# Tuning a nanobody against a DinB-like protein

The target is a DinB-like domain-containing protein from Actinomycetota, and the sequence may cover just one domain. The site is mainly helical, with a hydrophobic stretch near the N-terminus and polar and charged residues alongside.

Target sequence: MANPPAVLMVELVMSIDRMIQSAQSANEIQSHLVIPGEWPAQVVLGHVSQVDEQVWMPRIAQMCQALEAGEKPPSFTWWEPDATATYDRFSEMSLSEASALAMSVRTQLLSVVKDLTPEQWAATAEHDAFGHIDVSGLVIQILTHDEEHRASLI

Starting nanobody: QVQLQESGGGLVQAGGSLRLSCAASGRTDLIEIMGWFRQAPGTEREFVAAIEWPDGSPYYADSVKGRFTISIDKAKNTVYLQMNSLKPEDTAVYYCAALVQLSAGKFRLYWGQGTQVTVSS

Predicted complex (target, then binder):
Amino acid sequence: MANPPAVLMVELVMSIDRMIQSAQSANEIQSHLVIPGEWPAQVVLGHVSQVDEQVWMPRIAQMCQALEAGEKPPSFTWWEPDATATYDRFSEMSLSEASALAMSVRTQLLSVVKDLTPEQWAATAEHDAFGHIDVSGLVIQILTHDEEHRASLI
Amino acid sequence: QVQLQESGGGLVQAGGSLRLSCAASGRTDLIEIMGWFRQAPGTEREFVAAIEWPDGSPYYADSVKGRFTISIDKAKNTVYLQMNSLKPEDTAVYYCAALVQLSAGKFRLYWGQGTQVTVSS
Repeated sequence: MANPPAVLMVELVMSIDRMIQSAQSANEIQSHLVIPGEWPAQVVLGHVSQVDEQVWMPRIAQMCQALEAGEKPPSFTWWEPDATATYDRFSEMSLSEASALAMSVRTQLLSVVKDLTPEQWAATAEHDAFGHIDVSGLVIQILTHDEEHRASLI
Repeated sequence: QVQLQESGGGLVQAGGSLRLSCAASGRTDLIEIMGWFRQAPGTEREFVAAIEWPDGSPYYADSVKGRFTISIDKAKNTVYLQMNSLKPEDTAVYYCAALVQLSAGKFRLYWGQGTQVTVSS
């Protein structure tokens, strides 16, 4: 049974709120530390916004478009960021700017999923790491990805 | 733009019942979803129940299904959580939440102050 859309929508907002709170706490504790190989909090938030916009939202759209057209479900591969390009893009943002961006992009994702029909929530894809999934399953992966990054900030 | 006021928490023996209330005020016409979350000391806040506002279907966490009931009084802009067959594991601060669509592409999650529920064995 697919997770109810209402619960997933609340969880998407709660997840980004929790991540912003964790980023604020990390910034207050480690404001003078530069740790090689670790992203600062604003880069983590920027990265999450980038994945929402460039990965999650387009993949949801592709799954729904294939369903509507009666076409073969899409196949997805594991996506990896370019760590240096990601750092370069977001390192000069303030934490406040990165937080606002992350929330803004997440609410765009909410607008997409709010309007989905039950059939669209059940639209499917094949993922080389996640296997056979539907839109509900992809949203669960968004939440998992959020928590992985939030954990890195604690 | 939306204010949430919880009430109804307290101390109860295992097996007992409590009813939580959450009154919403302000731009309640913009609320999409109302729900209840809870947080025990040393844990993350966890989902309990949600309902699509004001005429939608309810949803429950597996741990409370069959014991808890969420409902709406539209005239009072209030959501309730009827908690029956309470267990010590239900001890937590319970928070009311409202997911609000402020405009196209803009959502915000509002929280109440929380109400303590303590279930003694």

All structures and outcomes here come from computational predictions of the interface, not from measurements. Numbering runs sequentially along each chain, without an antibody scheme. Each design makes swaps in the best nanobody so far, the parent, and is compared with it.

## 1. Position 33

Changing isoleucine 33 to valine gives a better predicted binder. In CDR1, Ile33 lies against the target's Ala6, Met9 and Val10; valine keeps Ala6 and Val10 but lets go of Met9. Since less contact accompanies the gain, the smaller branched side chain may simply fit more comfortably. Val33 is carried forward.

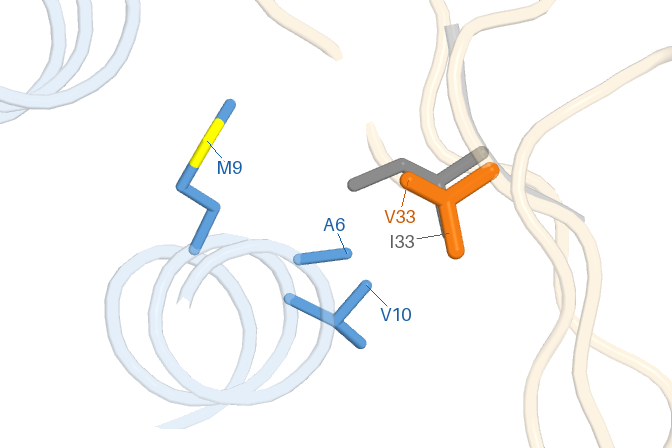
Isoleucine 33 to valine beside target Ala6, Met9 and Val10, with the old side chain gray, the new one orange and target residues blue. These views use one predicted model apiece and draw its polar contacts as dashes; the description keeps to bonds found in a majority of the models.

## 2. Position 109

With leucine 109 changed to glutamate, the design is a far poorer predicted binder. This CDR3 leucine covers the target's Val10, Val13 and Met14, and the variant has no reliable placement. Burying a carboxylate against that greasy surface is probably too costly.

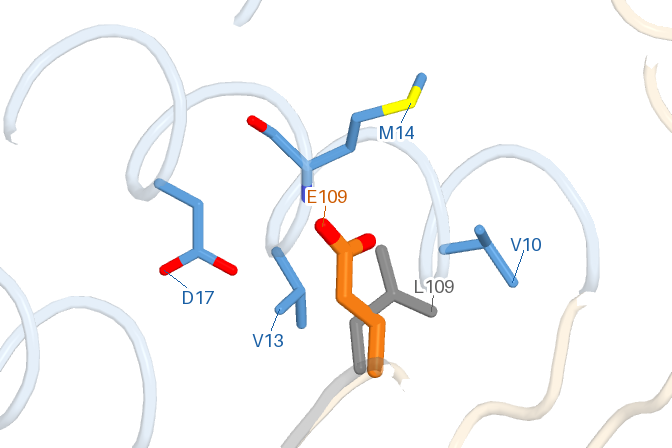
Leucine 109 to glutamate, with target Val10, Val13, Met14 and Asp17.

## 3. Positions 107 and 109

Swapping phenylalanine 107 to arginine and leucine 109 to glycine makes a much poorer predicted binder. The parent's Phe107, also in CDR3, rests on the target's Thr107, Leu110, Ser111 and Lys114. Arginine brings positive charge toward that lysine, while glycine strips the cover from Val13 and Met14. Either could explain why the docking becomes uncertain.

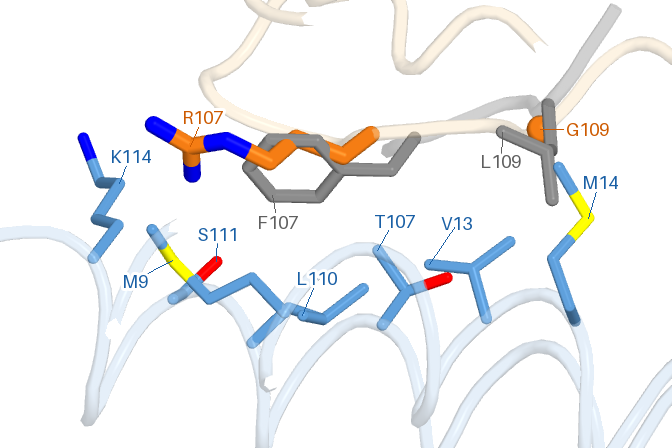
Phenylalanine 107 to arginine and leucine 109 to glycine, with target residues including Val13, Met14, Leu110 and Lys114.

## 4. Position 33

Valine 33 to phenylalanine yields a far poorer predicted binder, with no dependable model of the complex. Valine sits against the target's Ala6 and Val10, where an aromatic ring probably cannot fit. That agrees with the earlier preference for valine over isoleucine.

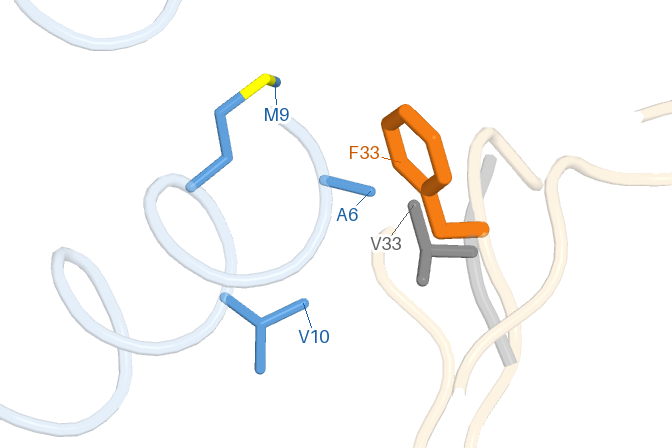
Valine 33 to phenylalanine near target Ala6, Met9 and Val10.

## 5. Positions 107 and 109

The design with phenylalanine 107 to tyrosine and leucine 109 to methionine is a much poorer predicted binder. Both swaps look mild, yet the complex no longer settles. Tyrosine adds a hydroxyl to the ring lying on the target's Leu110, and methionine replaces a branched contact on Val13 with a flexible one. Their effects cannot be separated.

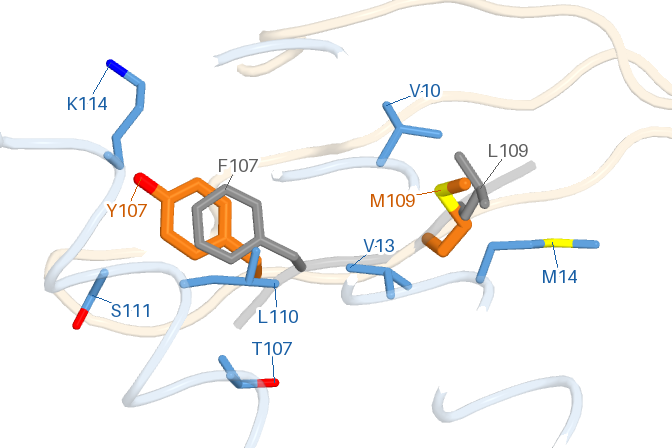
Phenylalanine 107 to tyrosine and leucine 109 to methionine, with target residues including Val13, Met14, Leu110 and Lys114.

## 6. Positions 59 and 101

Tyrosine 59 to arginine, together with glutamine 101 to tryptophan, produces a far poorer predicted binder. In the parent, Tyr59 of CDR2 meets the target's Pro4 and Ala6, and Gln101 of CDR3 leans on Lys114. The variant cannot be placed with confidence, perhaps because a charge replaces the ring at one edge, or because tryptophan crowds the other.

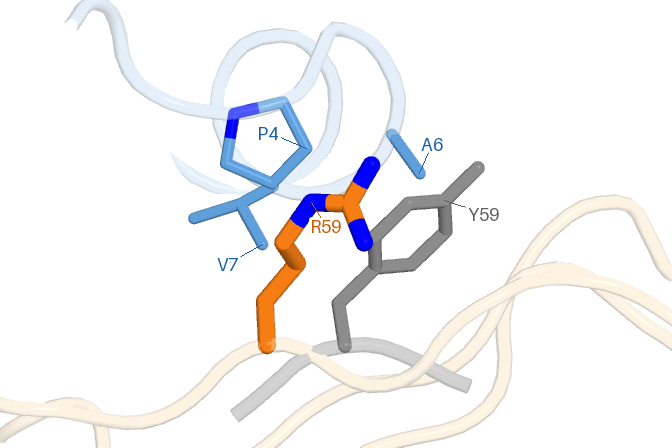
Tyrosine 59 to arginine beside target Pro4, Ala6 and Val7.

## 7. Positions 105 and 107

Changing glycine 105 to aspartate and phenylalanine 107 to tryptophan gives a far better predicted binder. Tryptophan keeps the target's Thr107, Leu110 and Lys114, reaches Met9 and hydrogen-bonds to Ser111. Aspartate retains glycine's backbone bond to target Thr107, while the backbone bond to Ser111 passes to the binder's Ala104. The binder's Glu32 stops packing against Lys114 but keeps its salt bridge.

An indole offers both a broad surface and a hydrogen-bond donor, which plausibly suits this partly polar patch, though neither swap is tested alone. Both enter the parent.

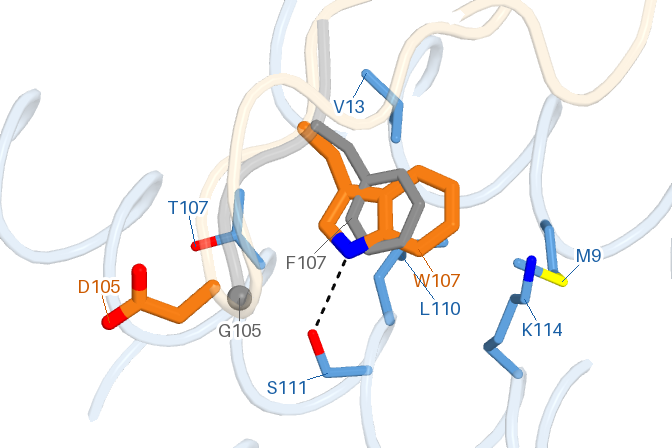
Glycine 105 to aspartate and phenylalanine 107 to tryptophan, with target residues including Met9, Thr107, Leu110, Ser111 and Lys114.

## 8. Positions 33 and 109

Valine 33 to alanine with leucine 109 to isoleucine is a much poorer predicted binder, and its position on the target is unresolved. Both parent residues touch the target's Val10. Alanine may leave a gap there, or isoleucine's branch near the backbone may fit Val13 and Met14 badly.

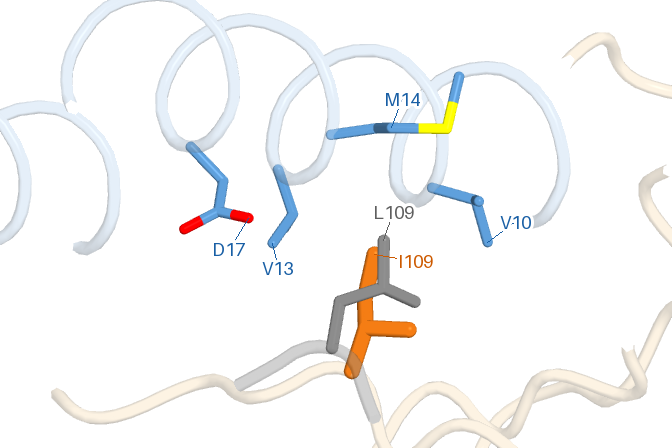
Leucine 109 to isoleucine, with target Val10, Val13, Met14 and Asp17.

## 9. Positions 99 and 105

A design carrying leucine 99 to arginine and aspartate 105 to arginine is a far poorer predicted binder. Leu99 in CDR3 nestles among the target's Met9, Val10 and Val13, an unpromising place for a charge. The second swap reverses the charge where the loop bonds to target Thr107. No convincing complex emerges, and either swap may be responsible.

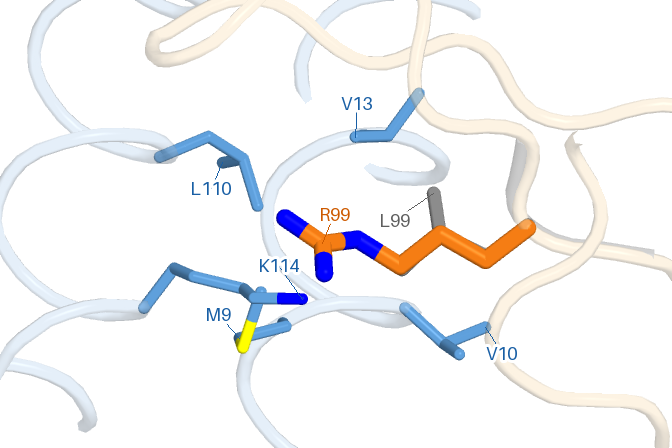
Leucine 99 to arginine, with the variant laid onto the parent's pose beside target Met9, Val10, Val13, Leu110 and Lys114.

## 10. Positions 59 and 109

Swapping tyrosine 59 to glutamate and leucine 109 to alanine leaves a much poorer predicted binder. Tyr59 covers the target's Pro4, Ala6 and Val7, and Leu109 covers Val10, Val13 and Met14. Giving up nonpolar surface at both ends of this stretch could explain the lack of a defined binding mode.

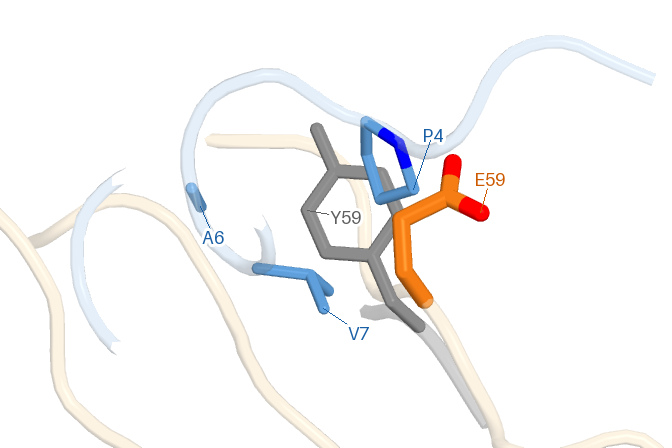
Tyrosine 59 to glutamate near target Pro4, Ala6 and Val7.

## 11. Positions 32 and 52

Glutamate 32 to arginine plus glutamate 52 to aspartate makes a far poorer predicted binder. Glu32 in CDR1 forms a salt bridge with the target's Lys114; arginine bonds to that lysine's backbone instead, putting two positive charges close together. In CDR2, the shorter Asp52 loses steady contact with target Ala6. Repulsion is a likely contributor, but the swaps are not isolated.

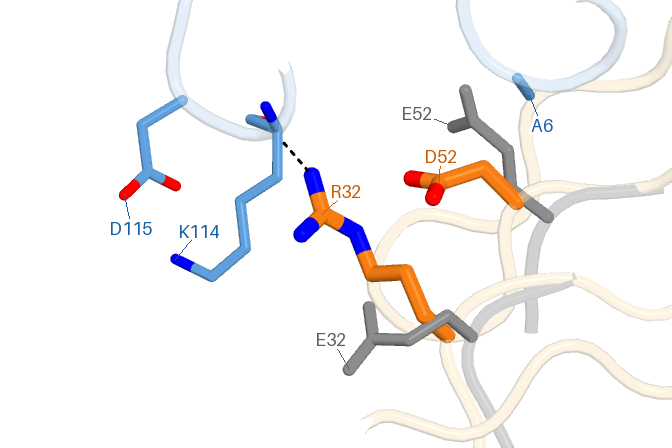
Glutamate 32 to arginine and glutamate 52 to aspartate, with target Ala6, Lys114 and Asp115.

## 12. Positions 33 and 109

With valine 33 to methionine and leucine 109 to arginine, the design is a poorer predicted binder. The nanobody docks differently. Met33 only grazes the target's His32 and Leu33. Arg109 lies against target Ile29, Gln30, Leu33, Ile35 and Ile154, bonds to the Leu33 backbone and forms a salt bridge with Glu38. These contacts belong to another surface, and the move suggests that the pair suits the original patch badly.

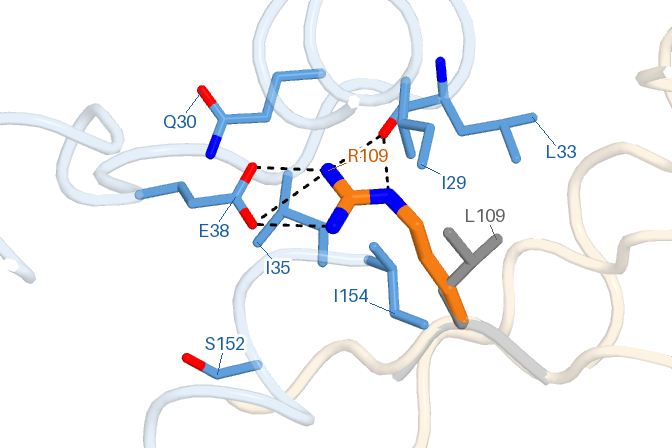
Leucine 109 to arginine, with the old binder laid onto the new pose near target residues including Ile29, Leu33, Glu38 and Ile154.

## 13. Positions 99 and 101

Leucine 99 to phenylalanine and glutamine 101 to serine together give a much poorer predicted binder, without a trustworthy docked model. The parent's Gln101 only brushes the target's Ser111 and Lys114, whereas Leu99 fits against Met9, Val10 and Val13. Crowding by the ring seems the likelier cause, though serine cannot be cleared.

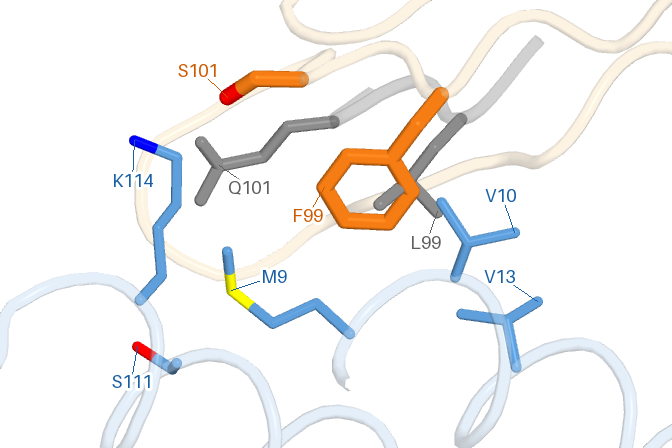
Leucine 99 to phenylalanine and glutamine 101 to serine, with target Met9, Val10, Val13, Ser111 and Lys114.

## 14. Position 109

On its own, leucine 109 to alanine makes a far poorer predicted binder, with no clear placement. A methyl group presumably cannot span the target's Val10, Val13 and Met14. This swap could therefore account for the result of design 10, which leaves the effect of glutamate at binder position 59 unknown.

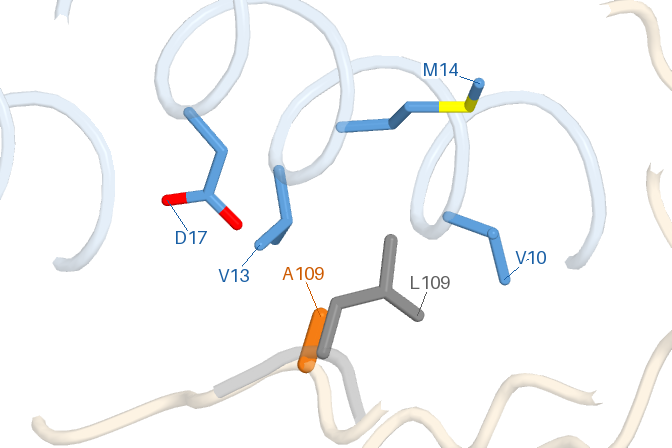
Leucine 109 to alanine, with target Val10, Val13, Met14 and Asp17.

## 15. Positions 104 and 106

Changing alanine 104 to lysine and lysine 106 to valine gives a better predicted binder. In CDR3, Lys104 keeps alanine's backbone bond to the target's Ser111, and Val106 skims target Thr107 as lysine did. The binder's Leu99 gains contact with target Leu110. The swapped residues' own contacts do not explain the gain, but the loop may seat better. Both swaps join the parent.

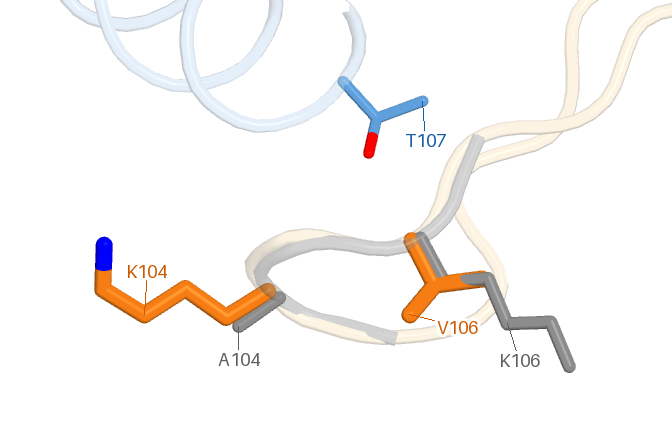
Alanine 104 to lysine and lysine 106 to valine beside target Thr107.

## 16. Positions 105 and 109

Aspartate 105 to glutamate with leucine 109 to serine is a much poorer predicted binder, and the docking is again uncertain. In this parent, Asp105 rests on the target's Gln108 and hydrogen-bonds to Thr107 and Ser111, an arrangement a longer side chain might disturb. Small, polar serine facing target Val13 and Met14 could well be enough, given the alanine result.

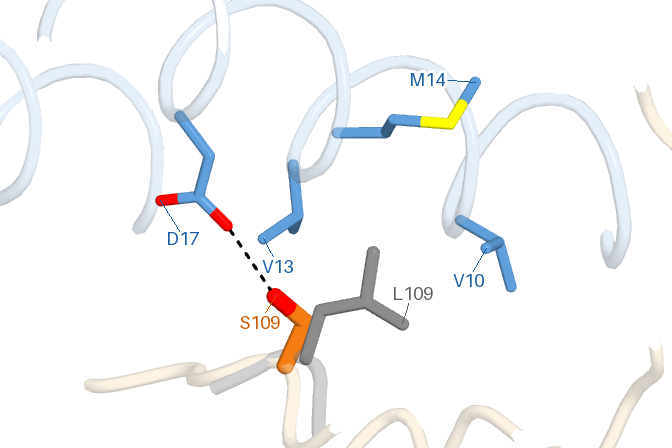
Leucine 109 to serine, with target Val10, Val13, Met14 and Asp17.

## 17. Position 105

Swapping aspartate 105 to proline produces a far poorer predicted binder. The backbone bond to the target's Thr107 survives, but the packing on Gln108 and the hydrogen bond to Ser111 disappear. Those losses may matter, and proline may also constrain the loop awkwardly.

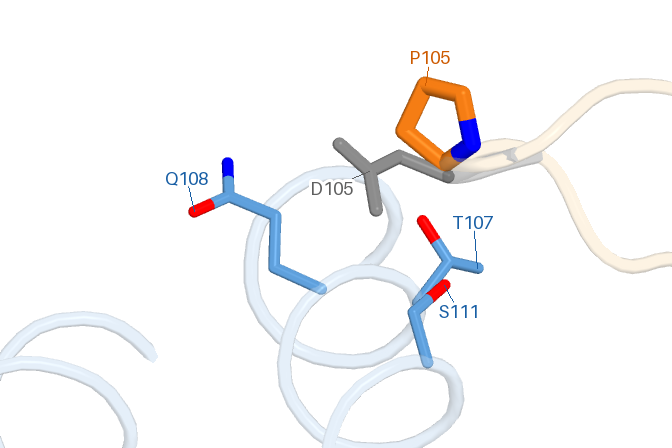
Aspartate 105 to proline beside target Thr107, Gln108 and Ser111.

## 18. Positions 54 and 57

Proline 54 to tyrosine with serine 57 to asparagine is about as good a predicted binder as the parent. Neither CDR2 position holds steady contact with the target before or after, which probably explains the tolerance. The binder's Leu99 loses target Leu110 without evident cost. The parent stays unchanged.

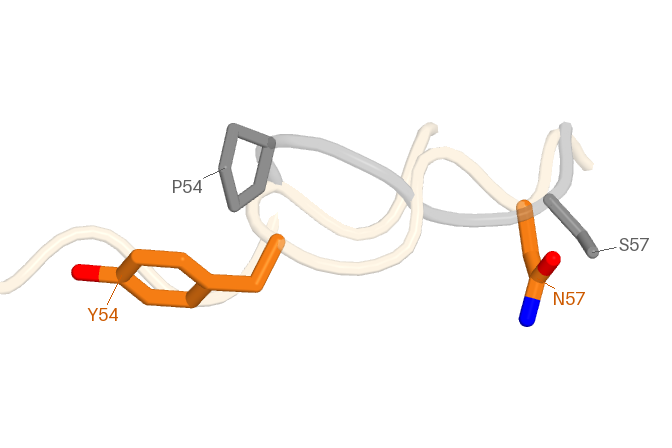
Proline 54 to tyrosine and serine 57 to asparagine, with no target residue close enough to draw.

## What this target wants

The best is design 15, a far better predicted binder than the start, with a confidently modelled interface. It carries Val33, Lys104, Asp105, Val106 and Trp107.

Final nanobody: QVQLQESGGGLVQAGGSLRLSCAASGRTDLIEVMGWFRQAPGTEREFVAAIEWPDGSPYYADSVKGRFTISIDKAKNTVYLQMNSLKPEDTAVYYCAALVQLSKDVWRLYWGQGTQVTVSS

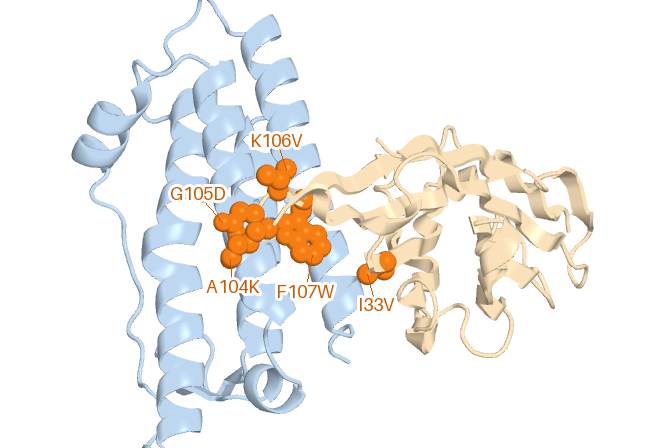
The final complex, with the target pale blue, the binder pale orange and side chains that differ from the start as orange spheres.

The predictions favor closely fitted hydrophobic side chains over the target's N-terminal helix: valine at binder position 33, and leucines at 99 and 109. Every design replacing Leu109 fares worse, although only glutamate and alanine are tested alone, and Leu99 is changed only in pairs. The binder's Tyr59 covers target Pro4, Ala6 and Val7. Its framework residues Phe37, Phe47 and Trp111 extend the nonpolar contact and Glu44 pairs with target Arg18 and Arg150, though these four are never varied.

Along the target helix from Thr107 to Lys114, the models favor packing combined with hydrogen bonds. The binder supplies Trp107 and Asp105, a backbone bond from residue 104 to target Ser111, and the acidic Glu32 opposite Lys114.

The predictions argue against charge or lost bulk at binder position 109, an aromatic ring at 33, proline at 105 and, less certainly, positive charge at 32. Binder positions 54 and 57, which lie off the interface, appear more forgiving.